# Side-chain swaps in a minibinder against a MADS-box domain-containing protein

The target was a MADS-box domain-containing protein from Mesangiospermae.

Target sequence: MGRGRVELKRIENKINRQVTFAKRRNGLLKKAYELSVLCDAEVALIIFSNRGKLYEFCSSSSMLKTLDRYQKCSYGAVEVSKPAKELESSYREYLKLKARYEELQRTQRCLVLQPYHSFGLPY

Starting binder sequence: DRLIEALLAVAEEMPALPEASPDDDIMILLILVFKTSDGKESAVALTVSEDDDNGRRRARVLYFSDDSGKWERILQ

In silico complex, binder last:
Amino acid sequence: MGRGRVELKRIENKINRQVTFAKRRNGLLKKAYELSVLCDAEVALIIFSNRGKLYEFCSSSSMLKTLDRYQKCSYGAVEVSKPAKELESSYREYLKLKARYEELQRTQRCLVLQPYHSFGLPY
Amino acid sequence: DRLIEALLAVAEEMPALPEASPDDDIMILLILVFKTSDGKESAVALTVSEDDDNGRRRARVLYFSDDSGKWERILQ
């Protein structure tokens, strides 16, 4: 009895945390998609951490094209406002992380072990 | 007008996202790119990060346009 309860608690805590994050991420994605339809807009959603977790979604066929349109619109705003500078810094960290993933994929064609695997699988 | 209200509704939910791990700093960046009726490219960026002072997640909404209209709204 007591041993089973302790092990069940540990497993349940891990599973509950992962499920809650995935549920809320998917809910945010659904709302972002609804916005893209409502406003006839391309949407890019990026969730990342300083530990190398990366999840990205784009409503168009090319995230890079969508991000390029954003960057052209935002160019120059960094000079004018402090919140835009903070946004630019976060965006550059994302680009840095994405470049690392692309480089790893290029050098490892057969097997890629990604720390993000357990969070972003739609299957 | 409707776009702004829809963005505010999404931004209100973004700070409520639970941390996937207590030892991770999760950054959320939501970008919308669209053309206004006059054909100008416009973009909205929502970002969520932790507030250093309180550890609360803070959402910021930034709007960009070719005619340089900018604004920020901070949500808690």
């Amino acid at each position: 009895m007591g041993r089973g309860r302790v092990e069940l608690k540990r497993i349940e805590n891990k599973i509950n945390r992962q499920v809650t994050f995935a549920k809320r991420r998917n809910g945010l994605l659904k709302k972002a998609y609804e916005l893209s339809v409502l406003c006839d807009a391309e949407v890019a959603l990026i969730i990342f951490s300083n530990r190398g977790k990366l999840y990205e979604f784009c409503s168009s066929s090319s995230m890079l094209k969508t991000l390029d349109r954003y960057q052209k619109c935002s160019y120059g705003a960094v000079e004018v406002s402090k919140p835009a500078k903070e946004l630019e810094s976060s965006y550059r960290e994302y680009l840095k992380l994405k470049a690392r993933y692309e480089e790893l994929q290029r050098t490892q064609r057969c097997l890629v072990l990604q720390p993000y695997h357990s969070f972003g699988l739609p299957y | 007008d409707r776009l702004i209200e829809a963005l505010l509704a999404v931004a209100e939910e973004m700070p409520a996202l639970p941390e996937a791990s207590p030892d991770d700093d999760i950054m959320i960046l939501l970008i919308l790119v669209f053309k206004t009726s006059d054909g100008k490219e416009s973009a909205v960026a929502l970002t969520v990060s932790e507030d250093d002072d309180n550890g609360r997640r803070r959402a910021r909404v930034l709007y960009f346009s070719d005619d340089s209209g900018k604004w920020e709204r901070i949500l808690q």

All structures and effects on binding described here came from computer prediction, not from laboratory measurement.

## Methionine 27 to glutamate

Met27, in the binder's first strand, shared a backbone hydrogen bond with target Phe48 and leaned against that residue. Predicted affinity rose with the swap, and the mutant became the parent sequence. Glu27 kept both contacts, touched target Leu97 and formed a salt bridge with target Arg100. A polar side chain probably suited this charged neighborhood better than methionine did.

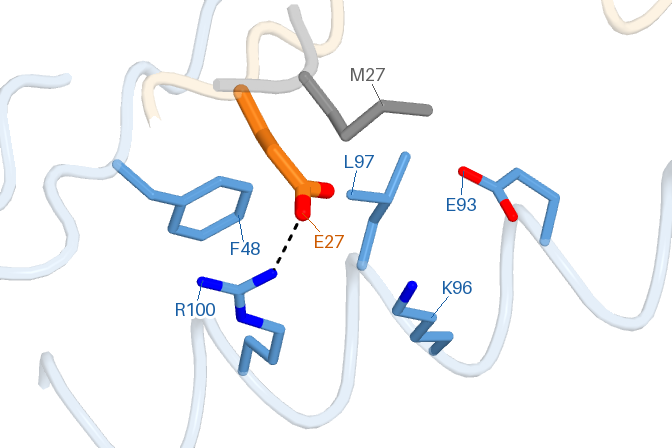
Methionine 27 to glutamate, with the old side chain gray, the new one orange, and target residues including Phe48, Leu97 and Arg100 blue. Throughout, dashed lines are the polar contacts of just the one model drawn; the text goes by what most predictions agree on, which may be fewer bonds.

## Alanine 16 to tyrosine and alanine 20 to threonine

In the binder's first helix, Ala16 touched target Arg24, and Ala20 touched target Thr20 and Phe21. Predicted affinity fell sharply, so the parent sequence stayed. Tyr16 added a backbone hydrogen bond to Arg24, but Thr20 of the binder only grazed target Arg17. Larger side chains may have kept the helices from sitting closely together.

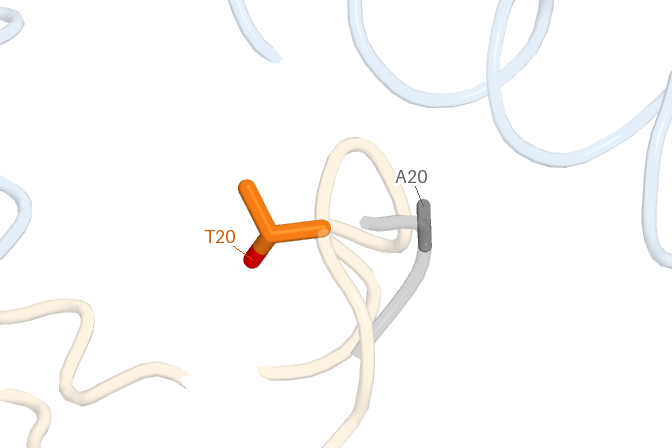
Alanine 20 to threonine, with no target residue near enough to draw.

## Isoleucine 28 to methionine and leucine 29 to valine

These first-strand neighbors made hydrophobic contacts, Ile28 with target Leu28 and Ile47, and Leu29 with target Tyr94 and Leu97. The mutant was far inferior by the score and was dropped. Met28 no longer reached the target's Leu28, and the shorter Val29 lost Tyr94, suggesting a poorer fit on both faces of the strand.

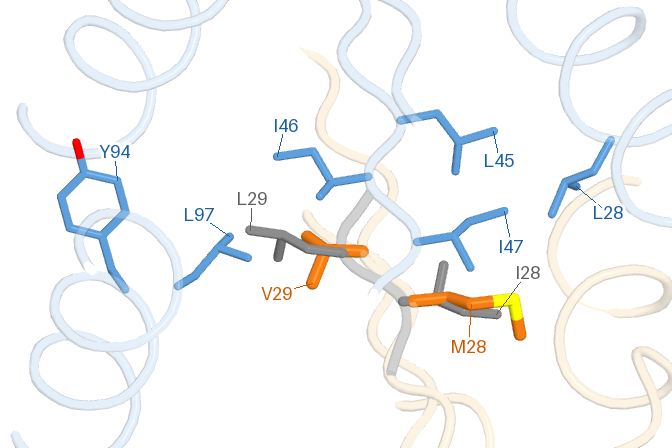
Isoleucine 28 to methionine and leucine 29 to valine, with target Leu28, Ile47, Tyr94 and Leu97.

## Leucine 3 to valine and alanine 20 to arginine

Near opposite ends of the binder's first helix, Leu3 met target Cys39 and Ala20 met target Thr20 and Phe21. Predicted affinity was much lower, and neither swap was kept. Val3 still touched Cys39, but the binder shifted, and Arg20 lay near target Arg51 and Lys53. Repulsion between positive charges plausibly contributed.

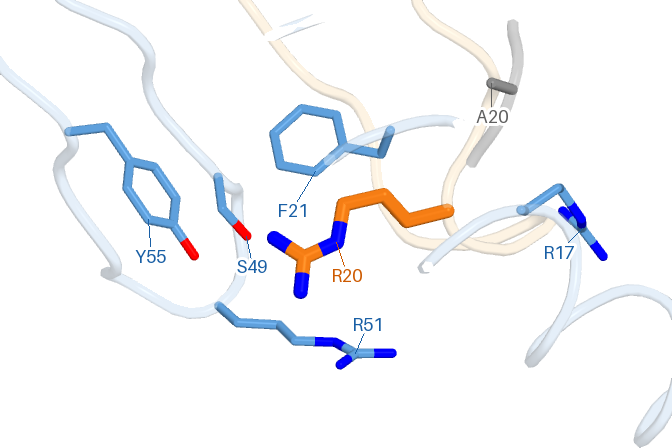
Alanine 20 to arginine, with target Arg17, Phe21 and Arg51.

## Isoleucine 28 to valine, valine 33 to leucine and alanine 43 to valine

Binder Ile28 touched target Leu28 and Ile47, while Val33 bonded through its backbone to target Glu42 and touched target Arg69 and Tyr70. Ala43, in the binder's second strand, faced target Tyr70 and Cys73. The combination was expected to hurt binding and was discarded. Leu33 gained contact with Glu42 and Val43 kept the alanine's partners, but Val28 lost the target's Leu28, one possible cost.

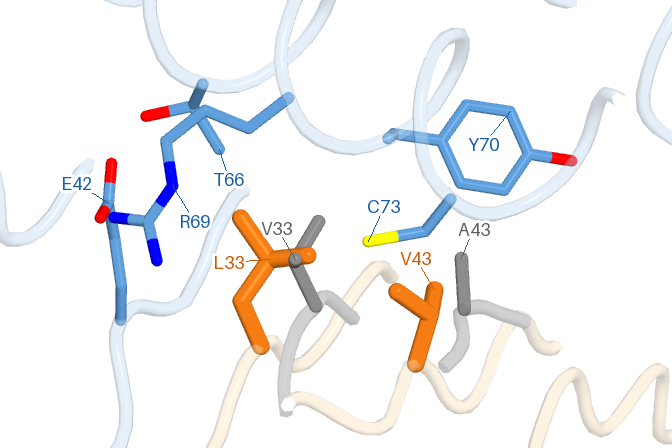
Valine 33 to leucine and alanine 43 to valine, with target Glu42, Arg69, Tyr70 and Cys73.

## Valine 33 to leucine

This mutant changed only binder Val33, the strand residue beside target Glu42, Arg69 and Tyr70. Predicted affinity decreased, leaving the parent sequence in place. Leucine preserved those contacts and fitted against Glu42 as well, while binder Tyr63 lost target Leu87. The local contacts offered no clear explanation.

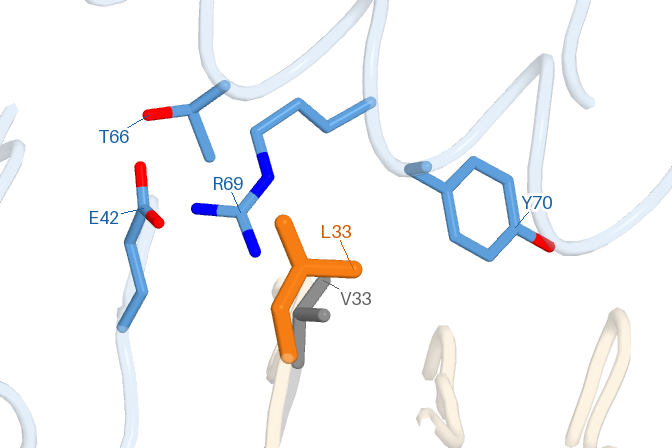
Valine 33 to leucine, with target Glu42, Arg69 and Tyr70.

## Isoleucine 26 to aspartate

Ile26, in the loop before the binder's first strand, rested against target Phe21 and Ser49. The swap was expected to hurt binding badly and was rejected. The mutant could not be placed reliably on the target. A carboxylate is costly to shield from water, which probably made it a poor partner for the aromatic ring.

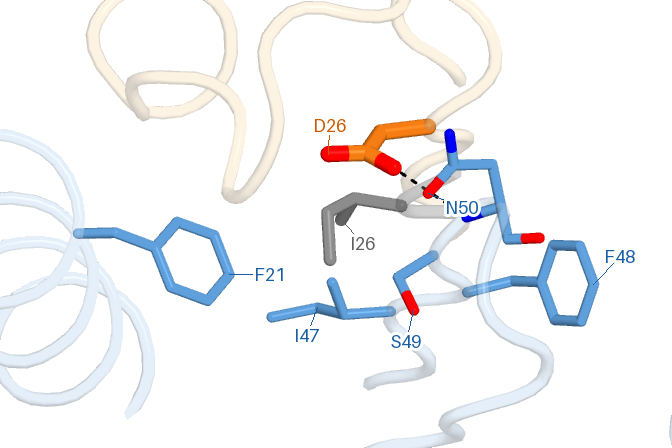
Isoleucine 26 to aspartate, with target Phe21 and Ser49.

## Leucine 30 to tryptophan

Leu30, midway along the binder's first strand, lay against target Leu45. Predicted affinity fell steeply, and the leucine was retained. Again, no dependable bound arrangement emerged. Tryptophan is hydrophobic too, but its double ring was probably too bulky for this site.

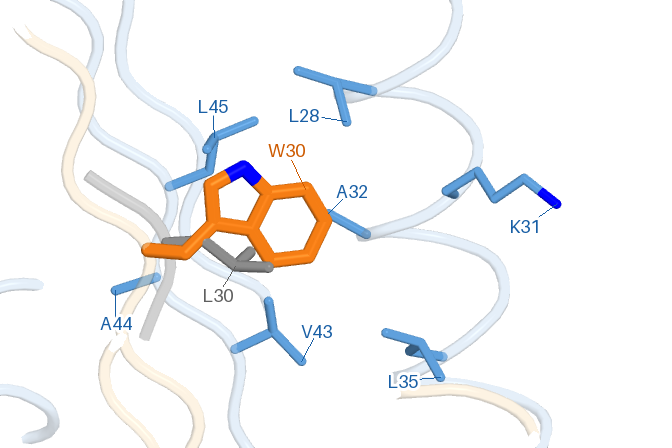
Leucine 30 to tryptophan, with target Leu28, Ala32, Leu35 and Leu45.

## Leucine 32 to valine, valine 33 to leucine and alanine 43 to valine

In the binder's strands, Leu32 touched target Leu35, Val33 lay by target Glu42, Arg69 and Tyr70, and Ala43 met target Tyr70 and Cys73. Predicted affinity increased, and all three swaps entered the parent sequence. Val32 now met the target's Val43, Leu33 leaned on Glu42 and Arg69, and binder Val43 kept the alanine's partners. Since Leu33 alone had been unfavorable, the residues may have fitted together as a group, although no mutant isolated Val32.

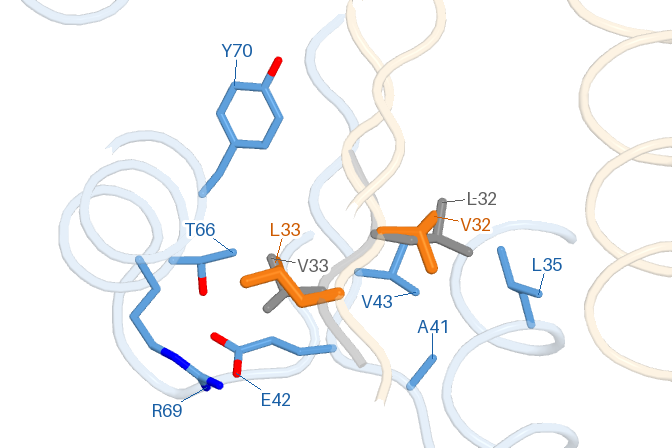
Leucine 32 to valine and valine 33 to leucine, with target Leu35, Glu42, Val43 and Arg69.

## Serine 21 to leucine and phenylalanine 64 to aspartate

Ser21, just after the binder's first helix, touched target Phe21, while Phe64, in the third strand, made a backbone hydrogen bond to target Lys82. This mutant was superior by the score and became the parent sequence. Leu21 spread across target Arg17, Gln18 and Phe21, whereas Asp64 had no lasting target contact. Broader coverage by leucine was a plausible benefit, but the swaps were not separated.

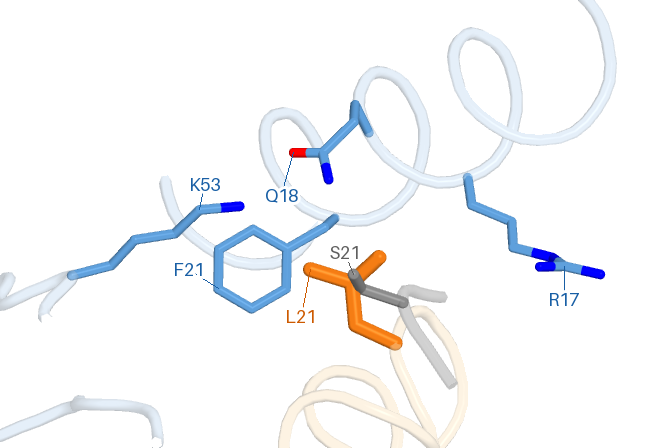
Serine 21 to leucine, with target Arg17, Gln18 and Phe21.

## Leucine 17 to phenylalanine

From the binder's first helix, Leu17 reached target Phe21, Arg24, Arg25, Leu28 and Ile47. Predicted affinity was lower with phenylalanine, which was not adopted. The ring missed Ile47, and binder Glu27 lost its salt bridge. A flat, rigid ring seemed to fit this pocket less well than branched leucine.

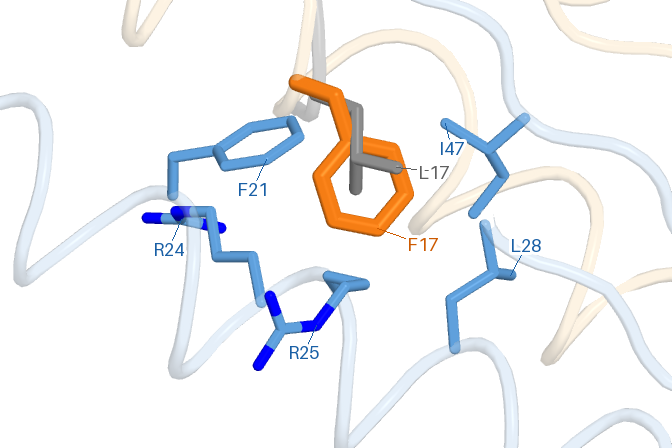
Leucine 17 to phenylalanine, with target Phe21, Arg24, Arg25, Leu28 and Ile47.

## Aspartate 67 to serine

Asp67, in a binder loop, lay against target Lys82. Predicted affinity was essentially unchanged, and the parent sequence stood. Ser67 hydrogen-bonded to target Ser81 instead, apparently an even trade.

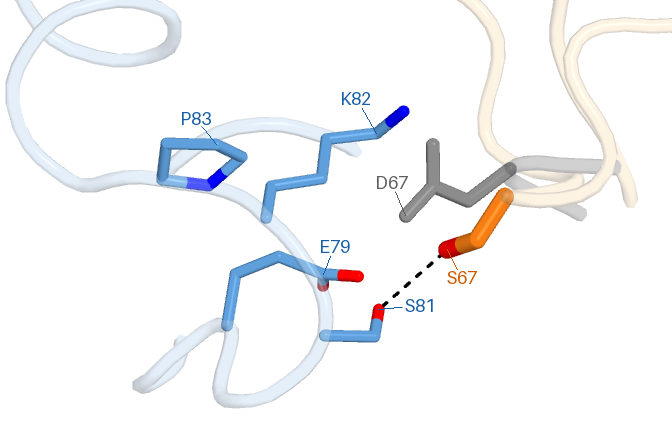
Aspartate 67 to serine, with target Ser81 and Lys82.

## Leucine 21 to serine and leucine 30 to isoleucine

Binder Leu21 covered target Arg17, Gln18 and Phe21, and binder Leu30 touched target Leu45. Together the swaps caused a large fall in predicted affinity and were abandoned. Ile30 kept Leu45, but Ser21 merely brushed Arg17, and binder Glu13 lost a salt bridge to target Arg24. This was consistent with Leu21 steadying the helix on the target, though Ile30 may also have mattered.

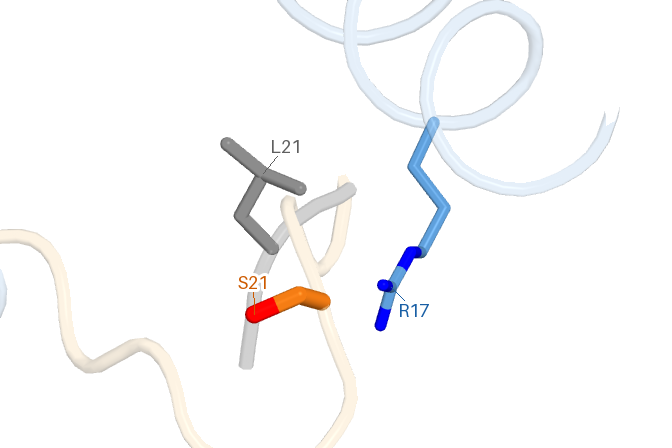
Leucine 21 to serine, with target Arg17.

## Leucine 17 to glutamate

Binder Leu17 occupied the pocket formed by target Phe21, Arg24, Arg25, Leu28 and Ile47. The mutant proved far inferior by the score and was set aside. Glu17 made no persistent target contact, and binder Asp24 and Asp25 lost their hydrogen bonds to target Asn50. Despite its arginines, the pocket appeared to need a hydrophobic occupant more than an opposite charge.

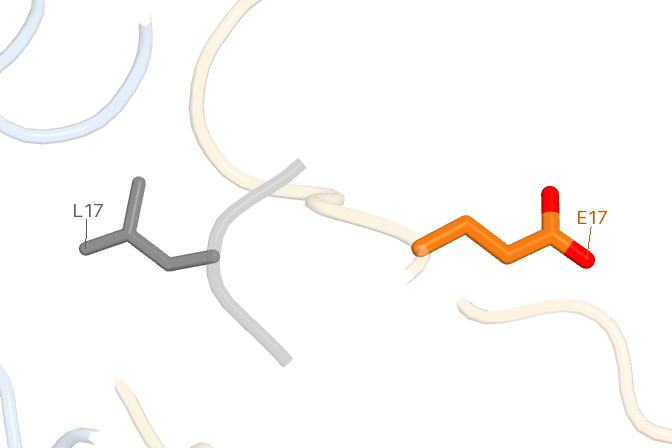
Leucine 17 to glutamate, with no target residue within drawing range.

## Aspartate 67 to tyrosine

The binder's loop residue Asp67, beside target Lys82, was exchanged for an aromatic one. Predicted affinity held about level, so the aspartate remained. Tyr67 also lay against Lys82. With acidic, small and aromatic residues faring alike, the position probably contributed little.

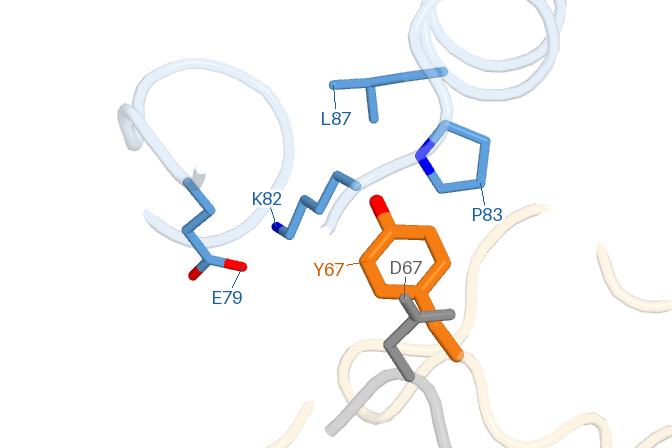
Aspartate 67 to tyrosine, with target Lys82 and Leu87.

## Aspartate 25 to proline and leucine 29 to isoleucine

Binder Asp25 hydrogen-bonded to target Asn50 from a loop, and Leu29 bonded through its backbone to target Ile46 while touching target Leu97. Predicted affinity decreased, and the parent sequence was kept. Pro25 made a backbone bond with Asn50 and Ile29 added target Phe48, but binder Leu21 lost target Arg17 and Gln18. Proline's rigidity may have repositioned the loop, though either swap could have been responsible.

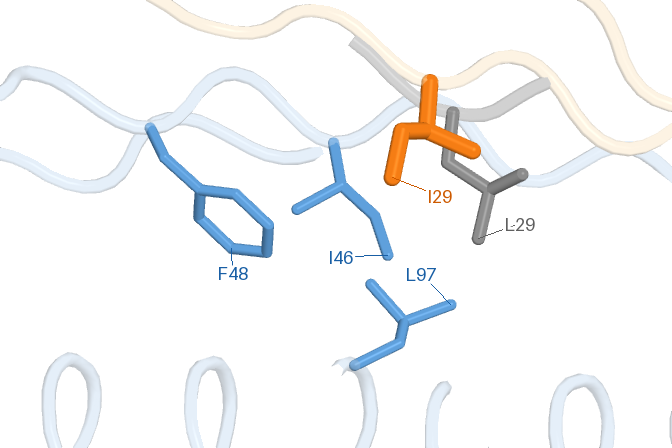
Leucine 29 to isoleucine, with target Ile46, Phe48 and Leu97.

## Glutamate 27 to asparagine

Binder Glu27 held target Phe48 through its backbone and side chain, and formed a salt bridge with target Arg100. The mutant was comparable by the score and was not carried forward. Asn27 retained only the backbone bond. The salt bridge therefore seemed dispensable here, with a neutral polar residue serving about as well.

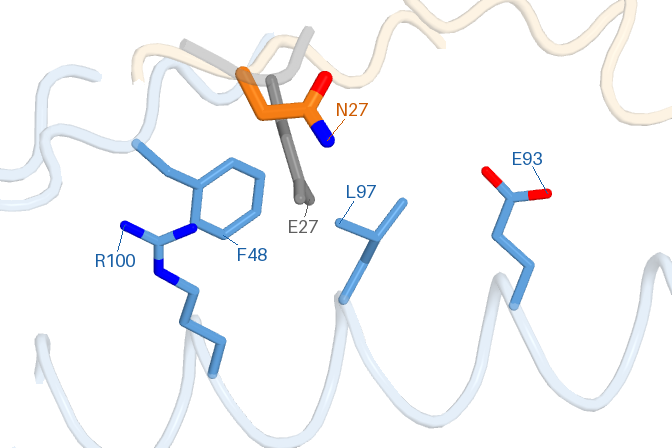
Glutamate 27 to asparagine, with target Phe48, Leu97 and Arg100.

## Aspartate 24 to glutamine, glutamate 27 to aspartate and alanine 45 to proline

Binder Asp24 made a backbone bond with target Asn50 and a salt bridge with target Arg51. Glu27 engaged target Phe48 and Arg100, and Ala45, in the second strand, touched target Tyr70. These swaps were expected to hurt binding and were left out. Asp27 and Pro45 preserved their contacts, but Gln24 lost both bonds. That loss, or proline's poor fit in a strand, could explain the result.

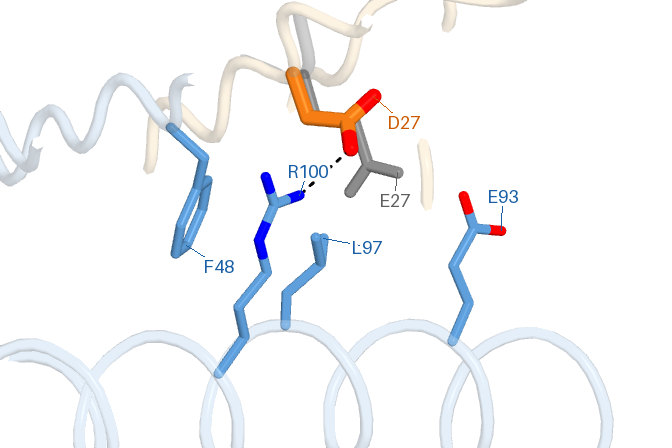
Glutamate 27 to aspartate, with target Phe48 and Arg100.

## The resulting design

The best design overall carried Leu21, Glu27, Val32, Leu33, Val43 and Asp64. Its predicted affinity was much higher than that of the starting binder, and its interface was modelled with confidence.

Final binder sequence: DRLIEALLAVAEEMPALPEALPDDDIEILLIVLFKTSDGKESVVALTVSEDDDNGRRRARVLYDSDDSGKWERILQ

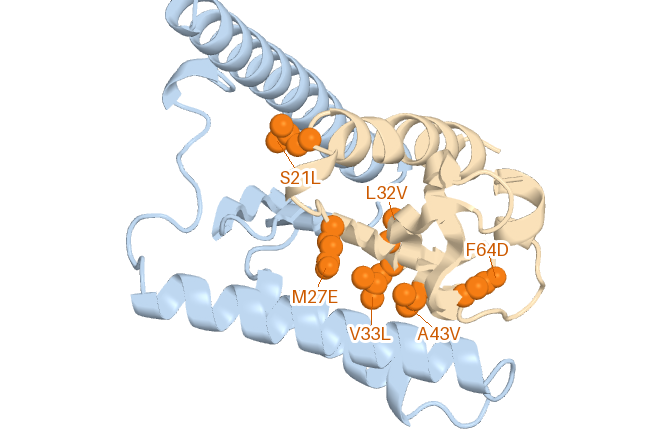
The final complex, with the target pale blue, the binder pale orange and the changed side chains as orange spheres.

## What the predictions favored

The favored binder paired the backbone of residues 27, 29, 31 and 33 with target Phe48, Ile46, Ala44 and Glu42. Medium-sized hydrophobic side chains supported this pairing: Ile26 against target Phe21, Ile28 against target Ile47, Leu29 against target Leu97 and Leu30 against target Leu45. Binder Val32, Leu33 and Val43 were favored as a set, with Val43 and Tyr63 facing target Tyr70 and Cys73.

Along the target's first helix, the predictions favored leucine at binder position 17, and probably a small residue at 20 and leucine at 21. Acidic binder residues 13, 24 and 41 complemented target Arg24, Arg51 and Arg69, although their separate value was untested. Binder position 27 accepted glutamate or asparagine, and 67 tolerated varied chemistry.

The predictions argued against acidic residues at binder positions 17 and 26, against aromatic bulk at 17 and 30, and, less certainly, against positive charge near target Arg51 and Lys53.